The starting design is a 65-residue minibinder that lays one strand along a strand of its target, a helix-turn-helix domain-containing protein from Anaerolineae, and rests two helices on the neighbouring surface.

Target sequence: MDTFFEGRESDSPYIHMIWRGHTGENYVATCPAEPRWNLLLIKQKDEVKVTIEGPLTQALNKFRLDESDFLVIKFRLGAFFPRLPVTNLANTDALLPEGASKTFWLDGSVWQFPDFENVETFVDRLVREDVLRLDPVVDGVLQNQPQDISDRTVRRRFIYSTGLTPKALQQIERAQQAAELLGKGTSILDAVYEAGYADQPHLTRSLKRFFGQTPAQIANQAP

Starting binder: MRSRSRRERFEELLEILLELAENYSSGDDRVDVVPDPEKGHFRFSANSPKAQDIFQAFFIFLYLL

Structure prediction before any mutation:
Amino acid sequence: MDTFFEGRESDSPYIHMIWRGHTGENYVATCPAEPRWNLLLIKQKDEVKVTIEGPLTQALNKFRLDESDFLVIKFRLGAFFPRLPVTNLANTDALLPEGASKTFWLDGSVWQFPDFENVETFVDRLVREDVLRLDPVVDGVLQNQPQDISDRTVRRRFIYSTGLTPKALQQIERAQQAAELLGKGTSILDAVYEAGYADQPHLTRSLKRFFGQTPAQIANQAP
Amino acid sequence: MRSRSRRERFEELLEILLELAENYSSGDDRVDVVPDPEKGHFRFSANSPKAQDIFQAFFIFLYLL
């Protein structure tokens, strides 16, 4: 079966993106740093595994799958499990216990596997059962908007709901901007300037950390 | 950094992916992109093991979506 990735947006305030797909044999990729955490369902042969994947603060080299179907629910920054904090999952994951017939355990309850079409219904139920919350502080930080709480409280709530410091997120986002510029054909020197790096060595260290590639490697993939 | 709307950023990144898919496809080994930006849907596919290797080369841009 051919490799494919199908993605869709969602109107849910908790969801950034929903992916499904299939990987052929011996799929290998470098996963870039990803500040959003996700719920991952992988079906391999007849076995389904359900995993919470925490944020990645550096690229994960040589991620491997063999003949697999998958569903990914990628949550917005600030969506979080109040009783399963992502602060414990940065750069790692948690396998959720399998339940009976197409179910799994999450937060002390049993849930049916979602599918690509019904993810929003599943997420809405998580919200109704107070398994999932959204902390509005995160959007306030991202939009540089004043908030009626102390900077210390803003930082604490940001870290608790995202698993990242604001500075760590800023560093990842700067690297994403630079990668996007290089992908559009922007020169390395212009990408340094436009993404706000001090110099080319600074950009290179950043892209190696967050993308596992040099600026030249990323630029070579551009048209 | 200019704040783009989610749709504007999505469309710009899809344009990069469309160009990459055309540039990397070779003969019978193809990477295809079928966008539906009106609905926020899209599909990427690789039709062979060689096309799967090509697909991996631009995978980092999928992560930006």

Residues belong to the binder unless marked as the target's. G40, F42, F44 and A46 form backbone hydrogen bonds with target E9, G7, F5 and T3. The first helix runs past target E180 and K184, while the second presents hydrophobic side chains to target F5, W19, P32, F211 and I218. All structures and outcomes here are computed predictions, untested by experiment. Each design is made from, and compared with, the best so far, called the reference.

## Design 1: S45A and F61M

With S45A and F61M, the design comes out behind in the prediction. Strand position 45 only grazes the target either way. In the second helix, F61 lies against target G183 and I218, whereas methionine keeps only the glycine contact, suggesting that a broad ring covers this surface better.

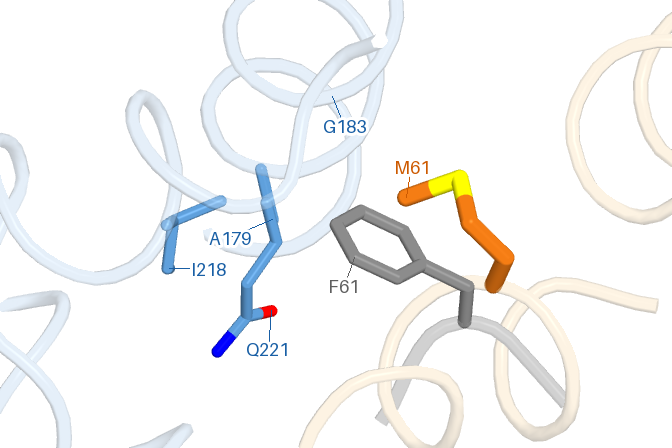
F61M beside target G183 and I218, with the old side chain gray, the new one orange and target residues blue. These views use one predicted model apiece and draw its polar contacts as dashes; only those that persist from model to model count as bonds in the text.

## Design 2: E12S and H41Y

E12S and H41Y put the design ahead, making it the reference. In the first helix, serine replaces a negative charge near target E180 with a hydrogen bond to it. On the strand, histidine rested on target R8; tyrosine instead contacts and hydrogen-bonds to target E6. Either replacement could explain the gain.

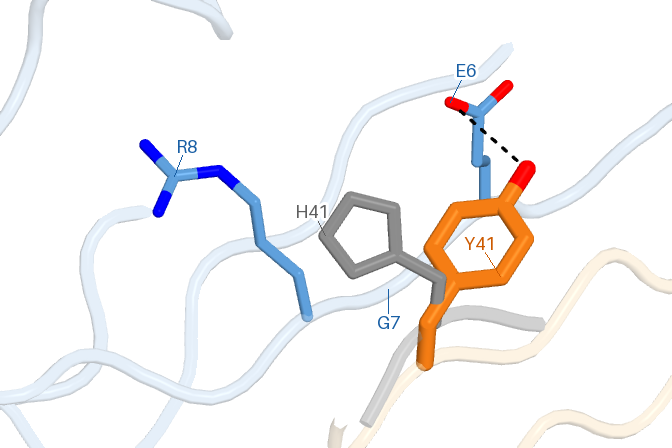
H41Y with target E6, G7 and R8.

## Design 3: I60M and L64M

The second-helix pair I60M and L64M comes out ahead in the prediction and is carried forward. M60 retains isoleucine's contacts with target P32, F211 and I218 and adds target Q213. M64, like leucine, meets target Q176 and F211. Flexible methionines may fit this largely nonpolar patch more comfortably.

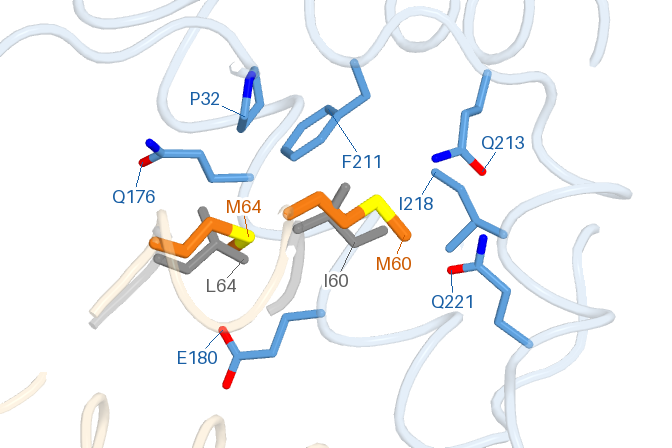
I60M and L64M among target P32, Q176, F211, Q213 and I218.

## Design 4: R4L and A57I

Combining R4L with A57I leaves the design behind the reference. In the second helix, I57 reaches target Q213, Q217 and I218, where alanine made little contact. However, loop residue 4 loses its salt bridge to target E180, and S12 its hydrogen bond there. These losses may outweigh the added packing, although R9 picks up the bridge.

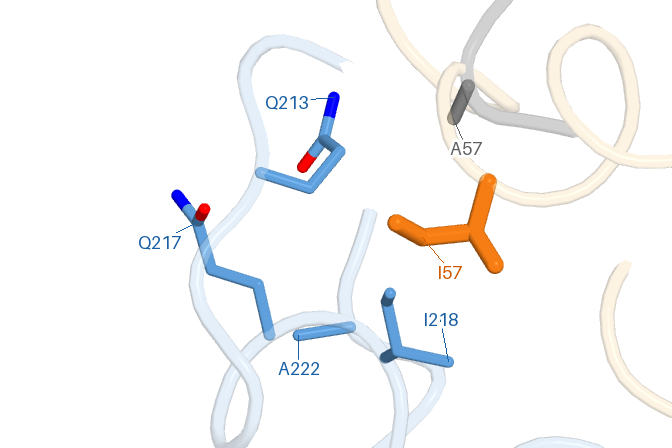
A57I near target Q213, Q217 and I218, with the old binder laid onto the new pose.

## Design 5: R6K and A57T

R6K with A57T finishes about level, so the reference stands. In the first helix, lysine keeps the hydrogen bond to the backbone of target H16, giving up packing there but avoiding the like charge of target R76. T57 settles against target Q221. These small changes may cancel.

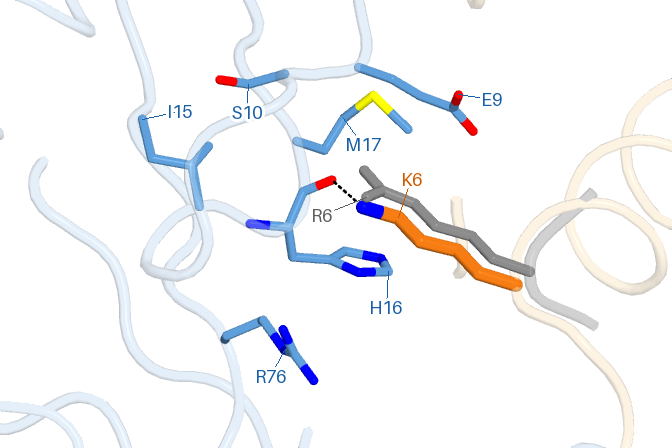
R6K with target E9, H16 and R76.

## Design 6: F61V and Y63A

The prediction places F61V with Y63A behind. Valine loses the ring's contact with target G183. Y63 spans target C31, P32 and E34, with a backbone hydrogen bond to target K74; alanine retains only the proline contact. Both replacements shrink the second helix's contact surface, a plausible cost.

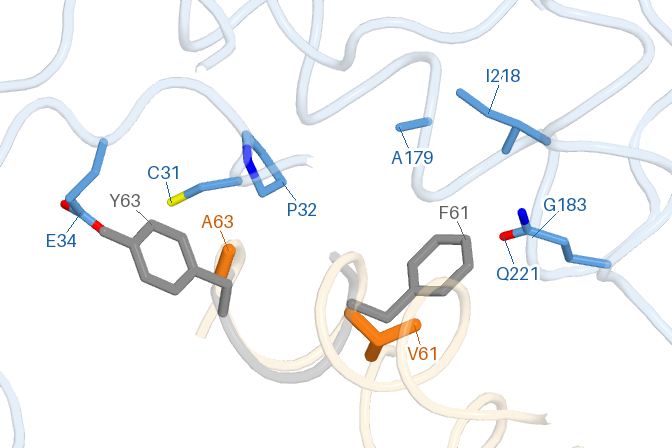
F61V and Y63A with target C31, P32, E34 and G183.

## Design 7: L20E and M64L

L20E and the reversion M64L together fall behind. Position 20, in the first helix, still meets target Q221, and position 64 still meets target Q176 and F211, so their contacts do not explain the result. Elsewhere, Y24 loses a hydrogen bond to the backbone of target N220.

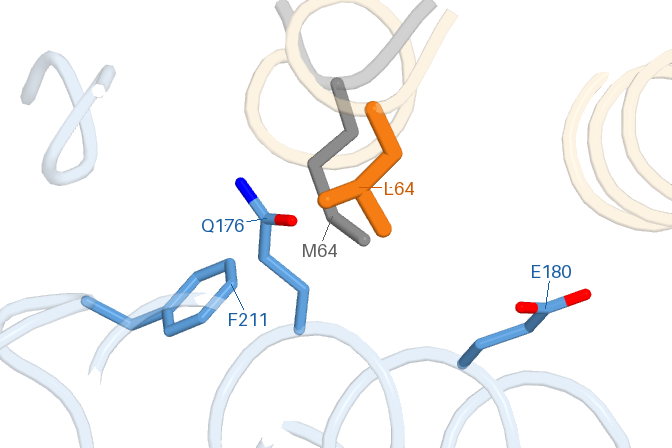
M64L beside target Q176, E180 and F211.

## Design 8: R9K and F44V

With R9K and F44V, the design comes out ahead and becomes the reference. In the first helix, R9 sat near positively charged target R36; lysine instead brushes target Q176 and E180. V44 preserves backbone pairing with target F5 but gives up target W19, while F42 gains contacts with target F5 and E6. Less repulsion or a better-seated strand may contribute.

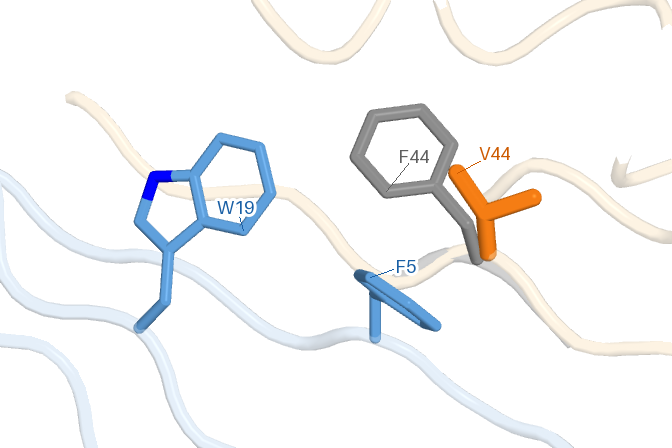
F44V with target F5 and W19.

## Design 9: R43Y and Y63H

R43Y and Y63H leave the prediction essentially unchanged, and neither is kept. On the strand, tyrosine still lies against target F4 and E6 but cannot form arginine's salt bridge. H63 keeps target P32 and exchanges target C31 and E34 for F211. A new salt bridge between E15 and target K184 may compensate.

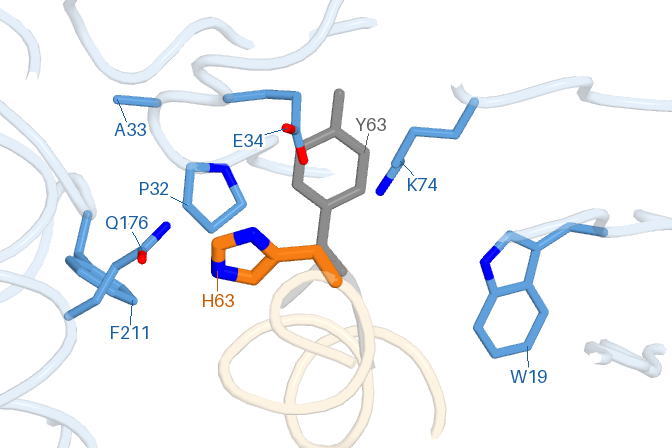
Y63H among target P32, E34, K74 and F211.

## Design 10: R4Q and Y24R

The design carrying R4Q and Y24R roughly ties with the reference, which stays. Glutamine turns the salt bridge with target E180 into a hydrogen bond. In the first helix, R24 hydrogen-bonds to the backbone of target N220 and Q221, which tyrosine only skimmed, perhaps offsetting the lost charge pair.

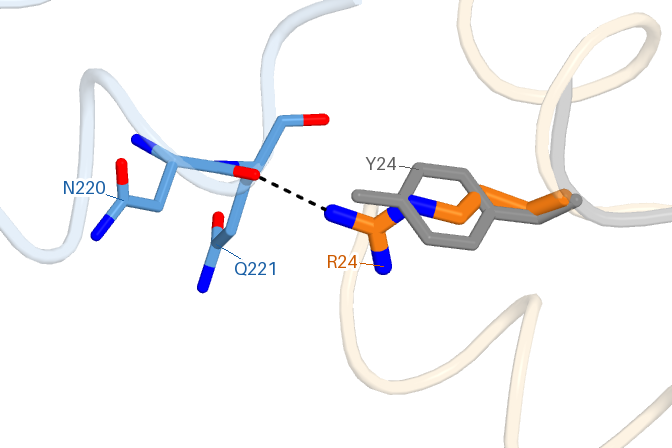
Y24R beside target N220 and Q221.

## Design 11: G40Y and R43Q

G40Y paired with R43Q comes out behind. Tyrosine adds packing against target M17 and W19, but its backbone pairs with target G7 instead of E9, and the binder shifts. Q43 loses the salt bridge to target E6. Bulk in place of glycine may disturb the strand, though the lost charge could also matter.

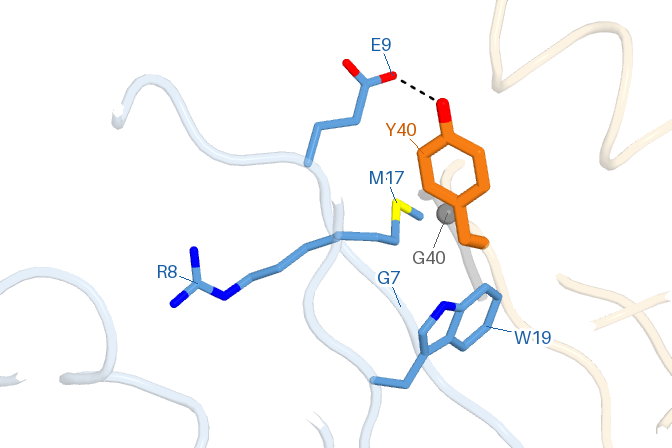
G40Y near target G7, E9, M17 and W19, with the old binder laid onto the new pose.

## Design 12: F59Y and Y63A

Together, F59Y and Y63A come out about even and are not adopted. A63 again touches only target P32. Nearby, Y59 keeps target F5 and C31 while trading target A29 for W19 and P32. It may cover for the missing ring, or F61V may have been the costlier replacement in design 6.

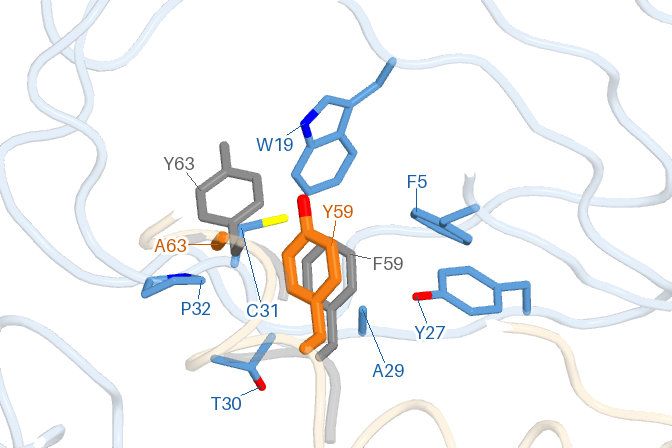
F59Y and Y63A with target F5, W19, C31 and P32.

## Design 13: R43Y and F59Y

Pairing R43Y with F59Y puts the design behind in the prediction. The salt bridge to target E6 disappears, and F42 loses packing on target F5 and E6. Y59 now leaves target C31 and hydrogen-bonds to target Y27. Each replacement appeared earlier in a level design, so their effects seem to depend on context.

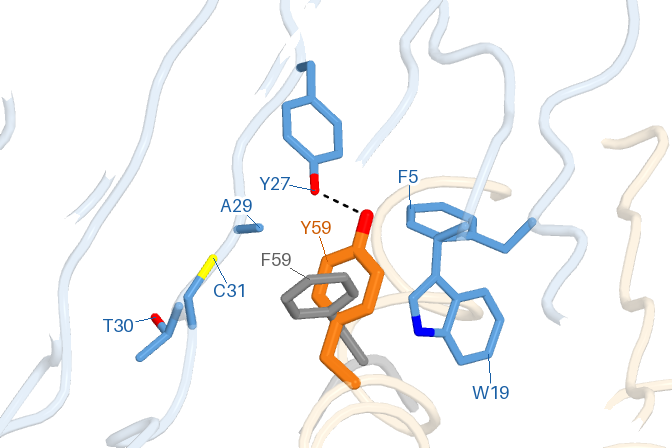
F59Y among target F5, Y27, A29 and C31.

## Design 14: R6T and F55S

R6T with F55S trails the reference. Threonine loses arginine's salt bridge to target E9 and its packing on target H16. In the second helix, serine loses the aromatic contact with target F5. Both side chains are probably too short for these interactions.

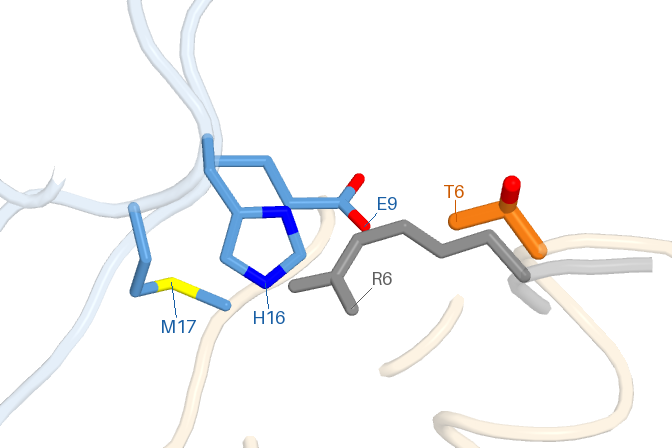
R6T with target E9, H16 and M17.

## Design 15: Y41F and A46E

Y41F and A46E come out far behind in the prediction. Lacking the hydroxyl, F41 loses the hydrogen bond to target E6 and rests on target R8; F42 and R43 also stop packing against target E6. E46 keeps backbone pairing with target T3 and adds a hydrogen bond to target Y27, but its charge may be costly to shield from water. Neither replacement is tested alone.

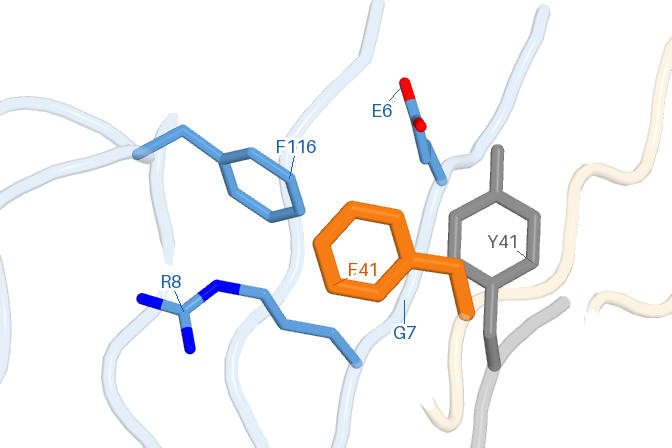
Y41F beside target E6, G7 and R8.

## What the target wants

The best overall is design 8, carrying R9K, E12S, H41Y, F44V, I60M and L64M. It comes out far ahead of the start, with a confidently predicted interface.

Final binder: MRSRSRREKFESLLEILLELAENYSSGDDRVDVVPDPEKGYFRVSANSPKAQDIFQAFFMFLYML

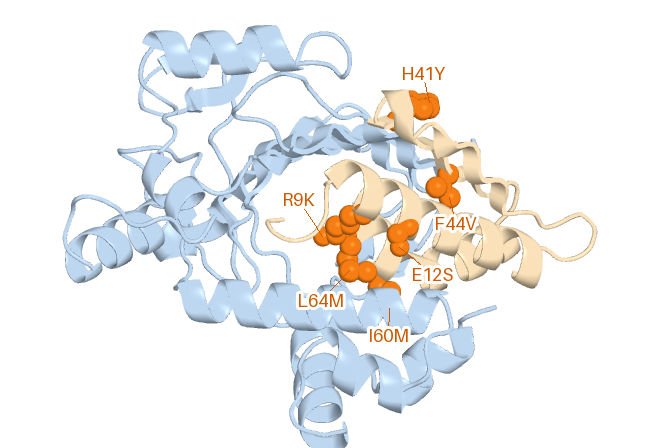
The final complex, with the target pale blue, the binder pale orange and side chains that differ from the start as orange spheres.

Because replacements come in pairs, preferences at single positions are inferences. The predictions favor a strand paired with target T3 through E9, with glycine at 40, tyrosine at 41 and arginine at 43, the last two engaging target E6. F42 supplies aromatic packing, valine suffices at 44, and 46 stays small and uncharged.

On the second helix, they favor rings at 55, 59 and 61, facing target F5, C31 and G183, and methionines at 60 and 64 around target F211. Position 63 appears more tolerant. Toward the amino terminus, they favor arginine or another hydrogen-bond donor at 4 and serine at 12 for target E180, lysine at 9, and a long positive side chain at 6 near target E9 and H16.

The predictions argue against placing like charges together, crowding the strand's ends, removing the hydroxyl at 41 or shrinking the rings at 55 and 61. Added contacts alone do not reliably put a design ahead.